The surface covered by this antibody Fv was a largely helical patch on an anti-sigma factor antagonist from Tissierellia. Leucine, isoleucine and threonine side chains gave it a hydrophobic character, while the helices and nearby loops also supplied polar and charged groups.

Target sequence: MELKVDLRREEETLFVDLQGDLDINSNKELKEKVNSAQGVKKIIINCENLSYVDSTGLGAFISIYKNIKEKGEGLVIRGLKPHIKKIFLITDLDKVFEIEE

Starting binder: VH: QVQLVQSGAEVKKPGSSVKVSCKASGGSLSNVIISWVRQAPGQGLEYLGWIIPDLDLAKYNEKFKGRVTITADKSTSTAYMELSSLRSEDTAVYYCARGLSEGSLFPSLDYWGQGTMVTVSS VL: DVVMTQSPLSLPVTLGQPASISCRSSQSYDDFYGNTYFYWFQQRPGQSPRRLIYKISNRDSGVPDRFSGSGSGTDFTLKISRVEAEDVGVYYCMQSSDTPATFGQGTKLEIK

The two are predicted to dock like this:
């Protein structure tokens, strides 16, 4: 399923809604859209409709994290389905990223 | 066809460290997970940890309590495993293995290196 | 850690006869996509392990069709329909869906 990336900004917070598959075909678009945003200090990514993530998709989250970490309050990931959350657990990235329900 | 070629056998004293290399020949370290597994003489297989070279992310079996470090150098297509504070019970053949899994994060160990014997003795 | 328990640990078999190796995991670990990260390896004397079966029942390229894997939940089986002399070695099951990946104790297959 093709990835949809919807961005919404409130002050210095960028809200990112993901729907579909985050993989080799879509990770670059996600990185470019999010990392190019100006004046952002916090990013919240809603993953409620995220269906699939592989290692290339995980690389997009890491890139976004590293970019925003230098600018302010960091990255929050919300709404991970259980099978996707497991990917973060096996890589210990649940200890790096702030993950919410 | 990818082959994994490991460094040669080593004899080490207790308390020292060993670093074993694993070179991917005929391929690259892209889109793979490199695992390290050991086998003490006459014993079964024991998993040490893995690295995803594309992400520079490594994960370790907690049994080794920070004595193991796994790294990769994509420019030379070589992964490394370093085991410190060696003890006699660390005497084993050390294997690297890869999982070619199209971005998967779960080790599958479809190809194995030839193994590196590490002997720890006084 | 997920404990993988193989039986038997020693398996003498008459040439040409079937062989069966059982592996039981201490917990179920199927993922949402229906994948079970469960594998069988063969280690011939003096050699590195070789993967035979991935994700319960899929034979790797070059593995003879006399090898088959099956199972679900916590119970898994490797079968050899007709044992040949080249099948001598130790067989290991492995899971990798929970950290750390863990192996069974091994089953030594020998010709009687």

All structures and outcomes were computed, so statements about binding describe modelled interfaces that no experiment has checked. Numbering is sequential along each chain and follows no antibody scheme; VH and VL mark the binder's heavy and light chains.

Initially, CDR-H2 lay against target Leu58, Ile62 and the stretch from Ile90 to Leu93. CDR-H3 covered target Ser55, Leu58, Ile87, Ile90 and Thr91, and CDR-L1 met target Ser51, Tyr52 and His83. Each round was made from, and compared with, the baseline: the best design so far.

## Round 1: VH 57 and 103

VH Leu57Phe with VH Gly103Asn was predicted to be tolerated, without gain, and the baseline stayed. The pose shifted: the phenylalanine lay against target Asp92, Lys95 and Val96, whereas leucine had touched target Thr91 and Leu93. The asparagine's backbone hydrogen-bonded to target Thr56, and VH Asp54 formed a salt bridge with target Lys66. Lost packing against target Ile87 and Ile90 may have offset these additions.

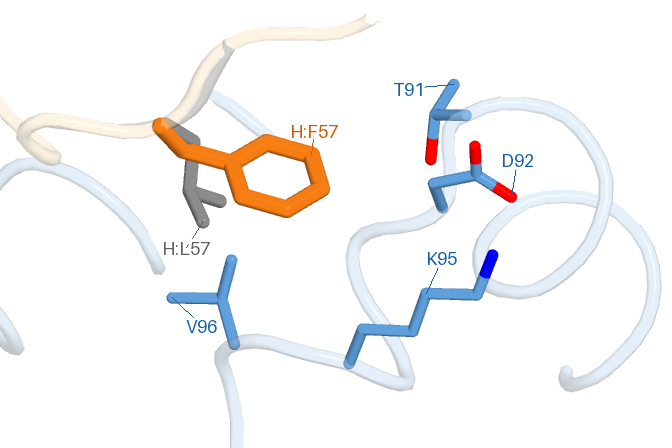
VH Leu57Phe near target Thr91, Asp92, Lys95 and Val96, with the old binder overlaid on the new pose, the old side chain gray, the new orange and the target blue. Here and below, any dashes link polar atoms that lie close in one sampled model; the text goes by what most predictions agree on, which may be fewer bonds.

## Round 2: VH 106 and VL 33

Together, VH Phe106Met and VL Tyr33Arg were predicted to weaken binding and were dropped. The phenylalanine had rested on target Ile90. The tyrosine had packed against target Tyr52 and His83, hydrogen-bonding to that histidine and the target Ser51 backbone. The variant could not be placed reliably, and this round could not separate the two mutations.

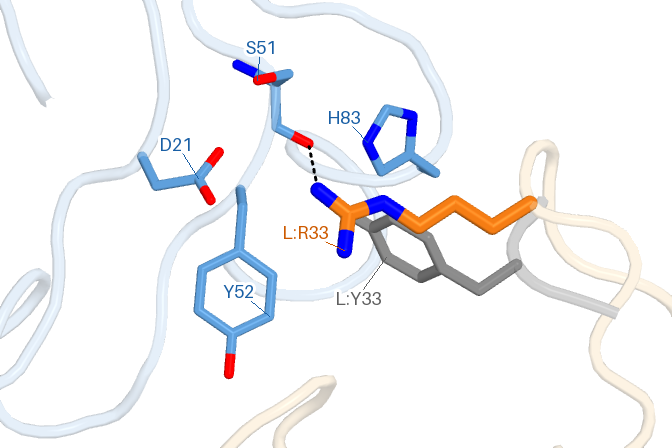
VL Tyr33Arg with target Asp21, Ser51, Tyr52 and His83.

## Round 3: VL 33

VL Tyr33Ala was predicted to destabilize the complex severely. No dependable pose emerged, but alanine lacks both the ring that had met target Tyr52 and His83 and the hydrogen-bonding hydroxyl, a likely reason for the loss.

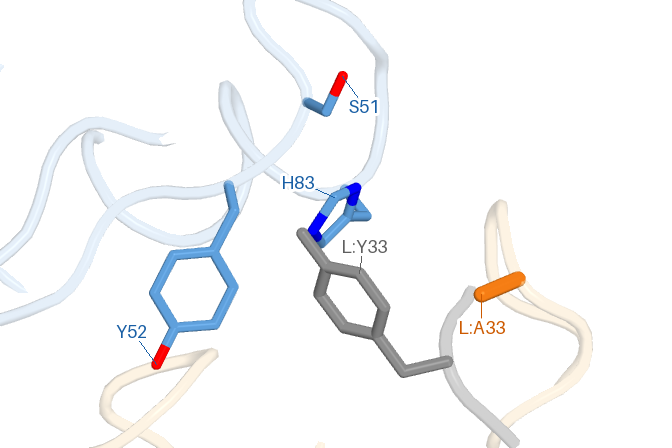
VL Tyr33Ala with target Ser51, Tyr52 and His83.

## Round 4: VH 102 and 105

VH Glu102Pro and VH Leu105Ile were predicted to strengthen binding, and both entered the baseline. Neither residue at VH 102 touched the target steadily. At VH 105, isoleucine kept contact with target Ser55, Ile87 and Thr91 while exchanging target Leu58 for Ile90, and VH Leu55 reached target Ser55. Proline may have stiffened the loop, or isoleucine's branching may have fitted better; their contributions were not isolated.

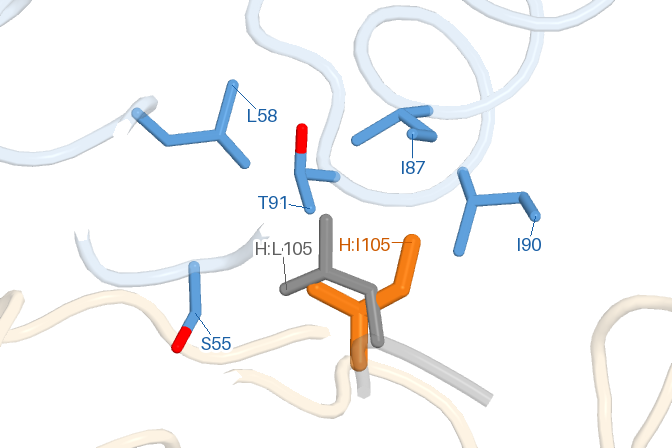
VH Leu105Ile among target Ser55, Leu58, Ile87, Ile90 and Thr91.

## Round 5: VH 59

Predicted to stabilize the complex, VH Lys59Ile was carried forward. Lysine had made a salt bridge with target Asp92 and hydrogen bonds to the backbone of target Leu89 and Ile90. Isoleucine simply packed against target Thr91, which VH Trp50 stopped touching. Polar contacts require shedding water and immobilizing a flexible side chain, and lysine's may not have repaid that cost.

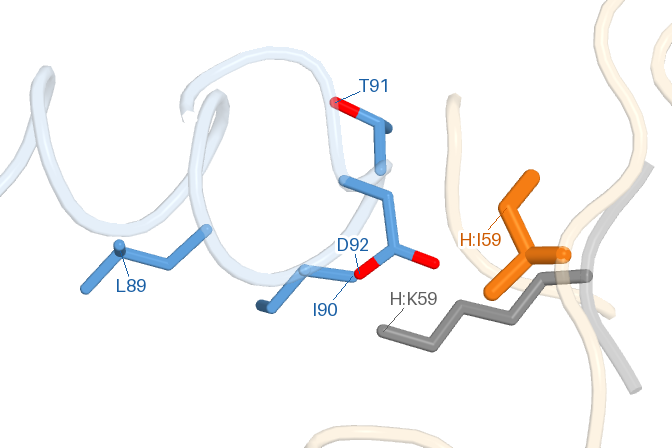
VH Lys59Ile beside target Leu89, Ile90, Thr91 and Asp92.

## Round 6: VL 32

VL Phe32Ser was predicted to be damaging and was set aside. The ring had leaned on target His83, whereas serine found no lasting partner. VL Tyr33 also lost its hydrogen bond to target Ser51, and a new one from VL Thr99 to the target Ile90 backbone apparently did not compensate.

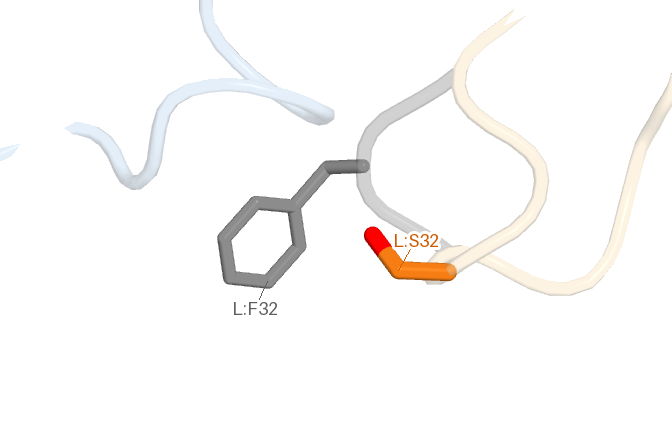
VL Phe32Ser, with the old binder overlaid on the new pose and no target residue near enough to draw.

## Round 7: VH 103

VH Gly103Pro was predicted to be advantageous and joined the baseline. Proline kept glycine's backbone-to-backbone hydrogen bond with target Ser55, gave up the bond to that serine's side chain, and added packing against target Asp54. VH Ser101 now hydrogen-bonded to target Ser55 and VH Pro102 met target Thr56, although VH Ile105 left target Thr91. Proline's restricted backbone plausibly held the loop in a shape suited to this polar stretch.

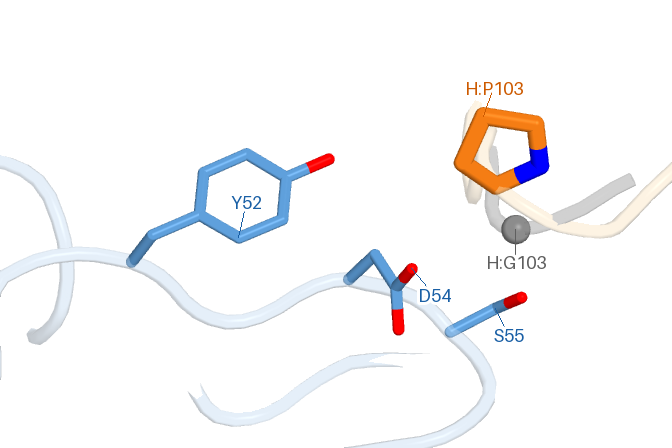
VH Gly103Pro with target Tyr52, Asp54 and Ser55.

## Round 8: VH 57 and 104

Combining VH Leu57Phe with VH Ser104Lys was predicted to weaken binding greatly. Leucine had contacted target Thr91 and Leu93, and serine had only grazed target Ser55; the variant's placement was uncertain. Since the phenylalanine had been tolerated in round 1, suspicion fell on the long, charged lysine, though the differing backgrounds left this unproven.

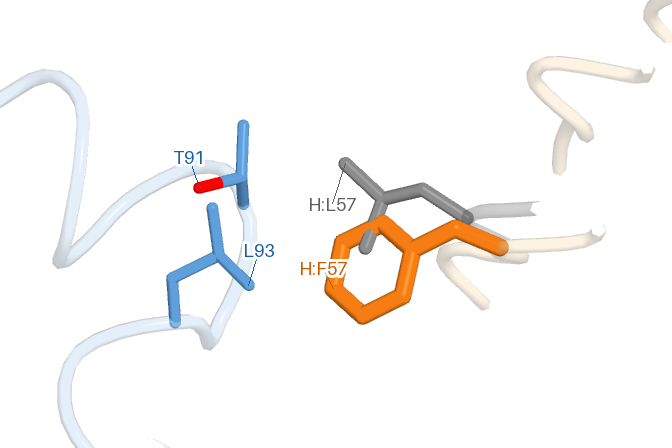
VH Leu57Phe overlaid on the earlier pose, with target Thr91 and Leu93.

## Round 9: VH 55 and 57

VH Leu55Arg plus VH Leu57Asp was predicted to be highly damaging. The first leucine had covered target Ile62, the second target Thr91 and Leu93. No trustworthy pose remained, but putting charges against these mostly nonpolar side chains probably cost hydration with little in return.

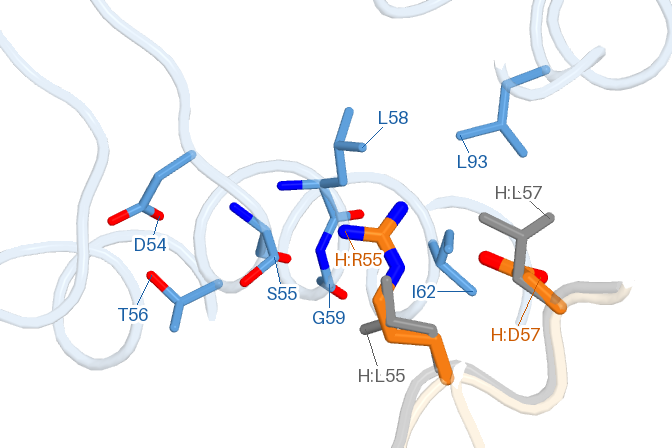
VH Leu55Arg and Leu57Asp overlaid on the earlier pose, with target residues including Leu58, Ile62 and Leu93.

## Round 10: VH 55 and 103

The pair VH Leu55Tyr and VH Pro103His was predicted to destabilize the complex sharply. It replaced the leucine on target Ile62 and the proline on target Asp54 and Ser55, and the new contacts could not be resolved. Either larger ring might have crowded the interface, or the loop might have loosened without proline.

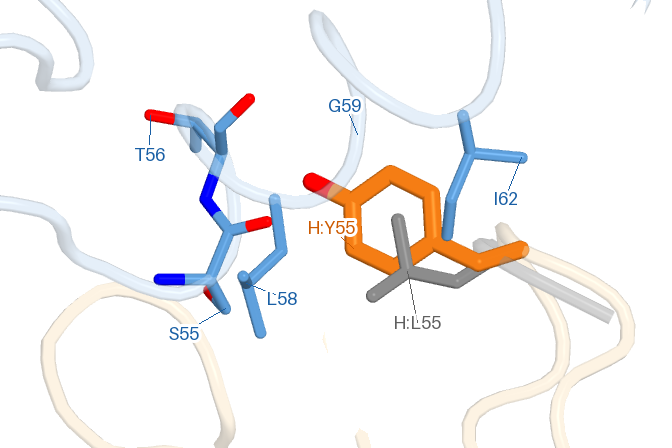
VH Leu55Tyr overlaid on the earlier pose, with target Ser55, Thr56, Leu58, Gly59 and Ile62.

## Round 11: VL 32

With VL Phe32Arg, binding was predicted to weaken greatly. Arginine lay against target Tyr52 instead of His83, and VL Tyr33 lost its hydrogen bond to that histidine. As with serine, removing the ring disturbed its neighbor, suggesting that phenylalanine helped position CDR-L1.

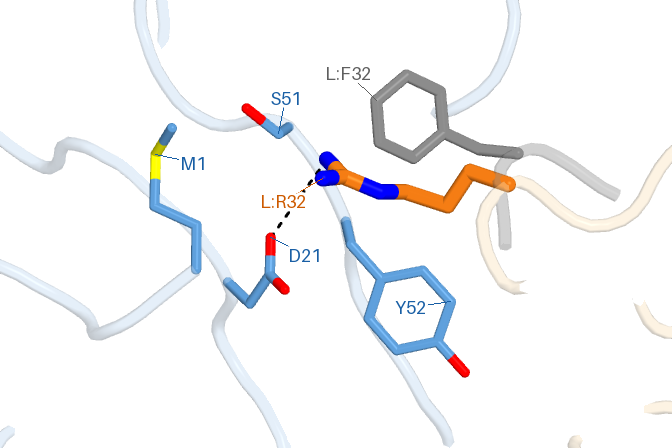
VL Phe32Arg near target Met1, Asp21, Ser51 and Tyr52, with the old binder overlaid on the new pose.

## Round 12: VL 56

VL Ile56Val was predicted to be roughly neutral and was not retained. Neither side chain at this CDR-L2 position engaged the target consistently, so trimming a carbon presumably mattered little.

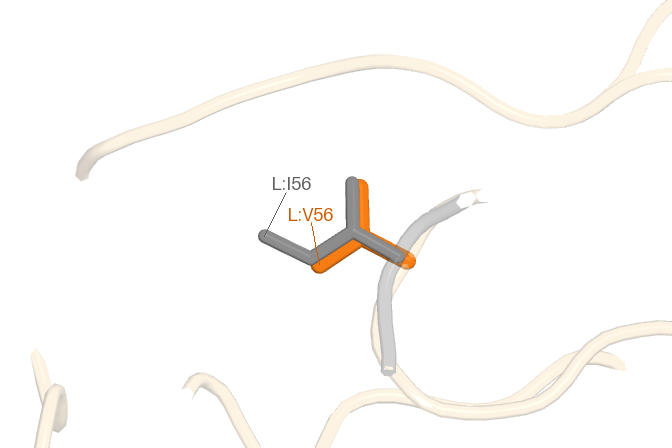
VL Ile56Val, with no target residue near enough to draw.

## Round 13: VL 33

VL Tyr33Phe was predicted to be severely damaging. Tyrosine had combined packing with hydrogen bonds to target Ser51 and His83, and the variant yielded no reliable pose. Because only the hydroxyl was removed, a ring alone appeared insufficient here.

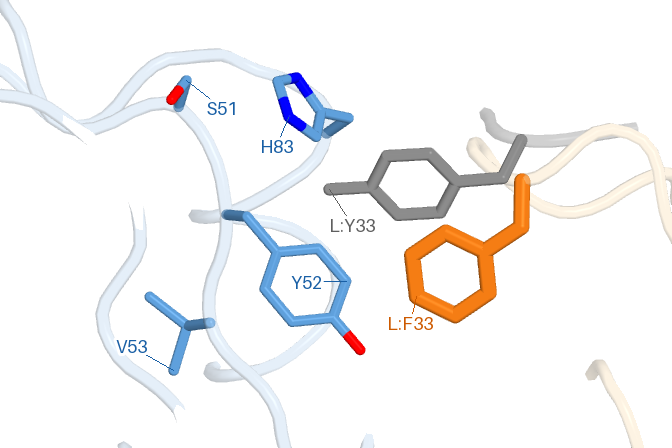
VL Tyr33Phe overlaid on the earlier pose, with target Ser51, Tyr52, Val53 and His83.

## Round 14: VH 106

On its own, VH Phe106Met was predicted to strengthen binding and became part of the baseline. Both side chains packed against target Ile90, so the contacts did not explain the gain, though flexible methionine may have fitted more closely. In hindsight, VL Tyr33Arg was the likelier cause of the loss in round 2.

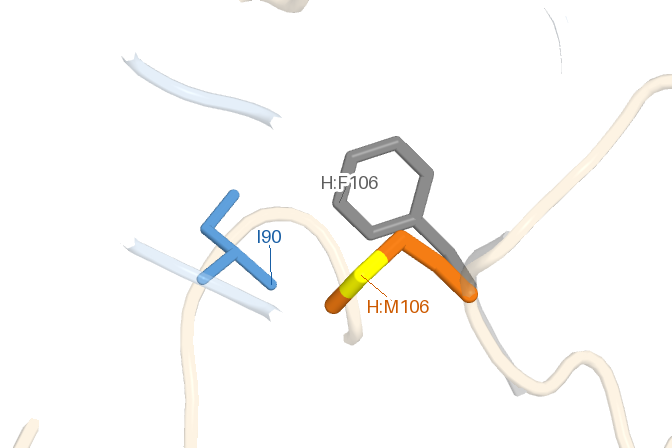
VH Phe106Met beside target Ile90.

## Round 15: VH 101 and 102

VH Ser101Tyr with VH Pro102Arg was predicted to destabilize the complex greatly. Serine had hydrogen-bonded to target Ser55, and proline had rested on target Thr56. The variant could not be positioned with confidence; these much larger residues may not have fitted where the loop approached the helix.

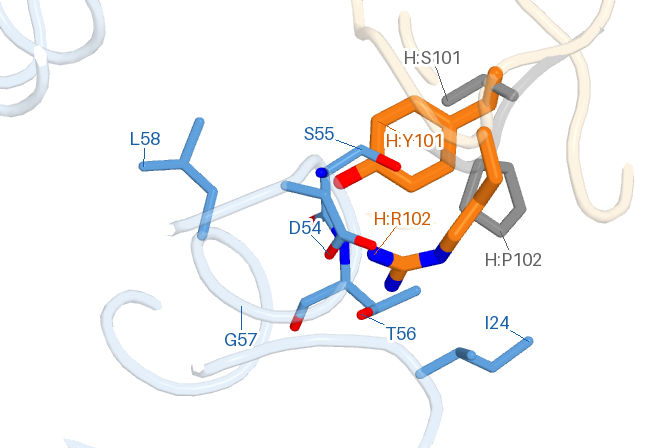
VH Ser101Tyr and Pro102Arg overlaid on the earlier pose, with target residues including Ile24, Asp54, Ser55 and Thr56.

## Round 16: VH 59

The reversion VH Ile59Lys was predicted to weaken binding substantially, so isoleucine stayed. It had by then only brushed target Ile90 and Thr91, while lysine packed against target Ile90 and restored the salt bridge with target Asp92. Other contacts also appeared, but VH Pro103 lost its hold on target Asp54 and Ser55. Lysine may have favored a pose that suited CDR-H3 less well.

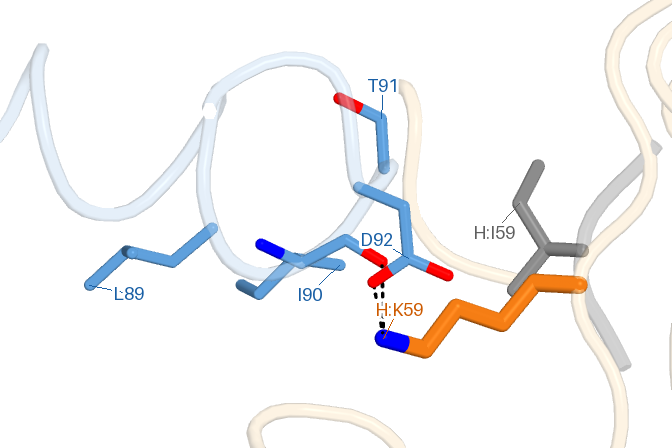
VH Ile59Lys beside target Leu89, Ile90, Thr91 and Asp92.

## Round 17: VL 33

VL Tyr33Leu was predicted to be very damaging. In this baseline, tyrosine's only steady contact was packing against target Tyr52, and leucine gave no credible pose. That contact hardly explained so large a loss, but hydrophobicity alone again seemed inadequate.

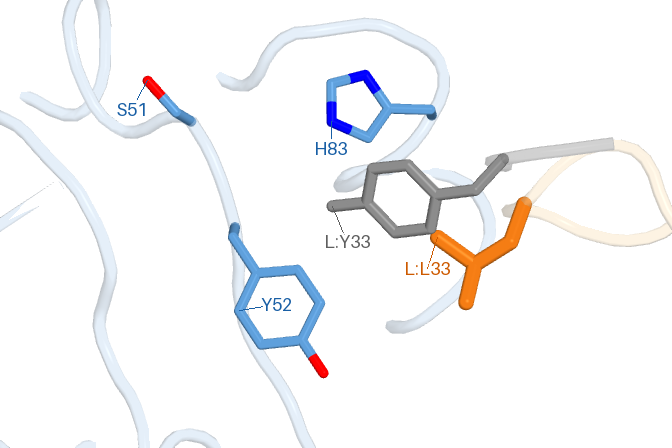
VL Tyr33Leu with target Ser51, Tyr52 and His83.

## Round 18: VH 103

Restoring glycine through VH Pro103Gly was predicted to destabilize the complex, and proline was kept. Glycine still hydrogen-bonded to target Ser55 but lacked the packing against target Asp54. VH Ser101 and Pro102 also lost their respective contacts with target Ser55 and Thr56, mirroring round 7 and suggesting that proline organized its neighbors.

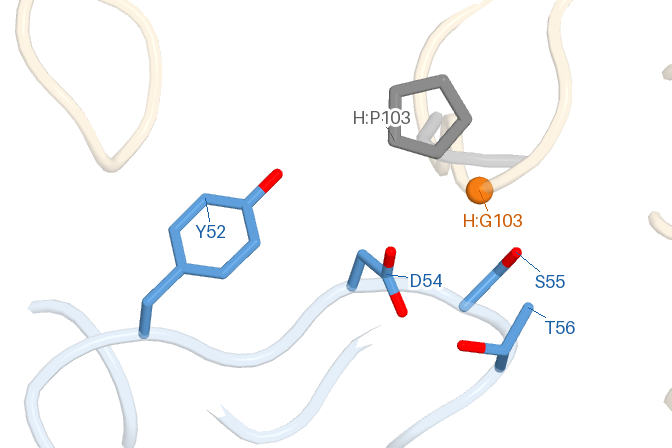
VH Pro103Gly with target Tyr52, Asp54, Ser55 and Thr56.

## What the predictions favored

The best design was the round 14 baseline, carrying VH Lys59Ile, Glu102Pro, Gly103Pro, Leu105Ile and Phe106Met, with VL unchanged. It was predicted to bind far better than the start, through a confidently modelled interface, although VH Lys65 sat near the like-charged target Lys95.

Final binder: VH: QVQLVQSGAEVKKPGSSVKVSCKASGGSLSNVIISWVRQAPGQGLEYLGWIIPDLDLAIYNEKFKGRVTITADKSTSTAYMELSSLRSEDTAVYYCARGLSPPSIMPSLDYWGQGTMVTVSS VL: DVVMTQSPLSLPVTLGQPASISCRSSQSYDDFYGNTYFYWFQQRPGQSPRRLIYKISNRDSGVPDRFSGSGSGTDFTLKISRVEAEDVGVYYCMQSSDTPATFGQGTKLEIK

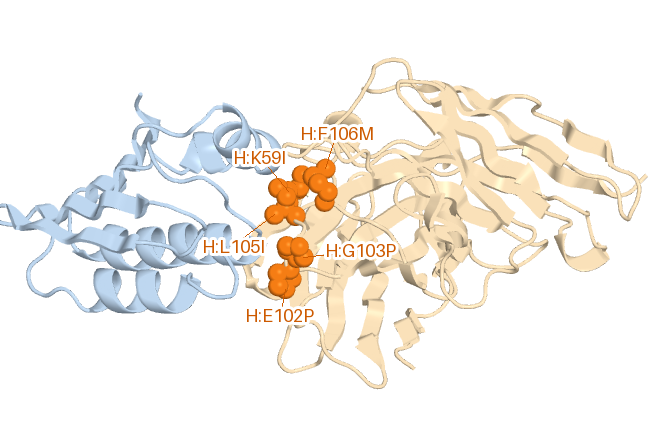
The final complex, with the target pale blue, the binder pale orange and the mutated side chains as orange spheres.

Across the helices, the predictions favored nonpolar side chains of moderate size: VH Leu55 on target Ile62, VH Leu57 on target Thr91 and Leu93, VH Ile105 on target Ser55 and Ile87, and VH Met106 on target Ile90. At VH 59, they preferred isoleucine to a salt-bridging lysine. Target Asp54, Ser55 and Thr56 were best met by a compact, probably rigid loop of VH Ser101, Pro102 and Pro103. Near target His83 and Tyr52, they favored phenylalanine at VL 32 and specifically tyrosine at VL 33.

The predictions argued against replacing either VL aromatic or returning VH 103 to glycine. They also disfavored charges at VH 55 and 57 and bulky residues across VH 101 to 104, although that evidence came only from paired mutations.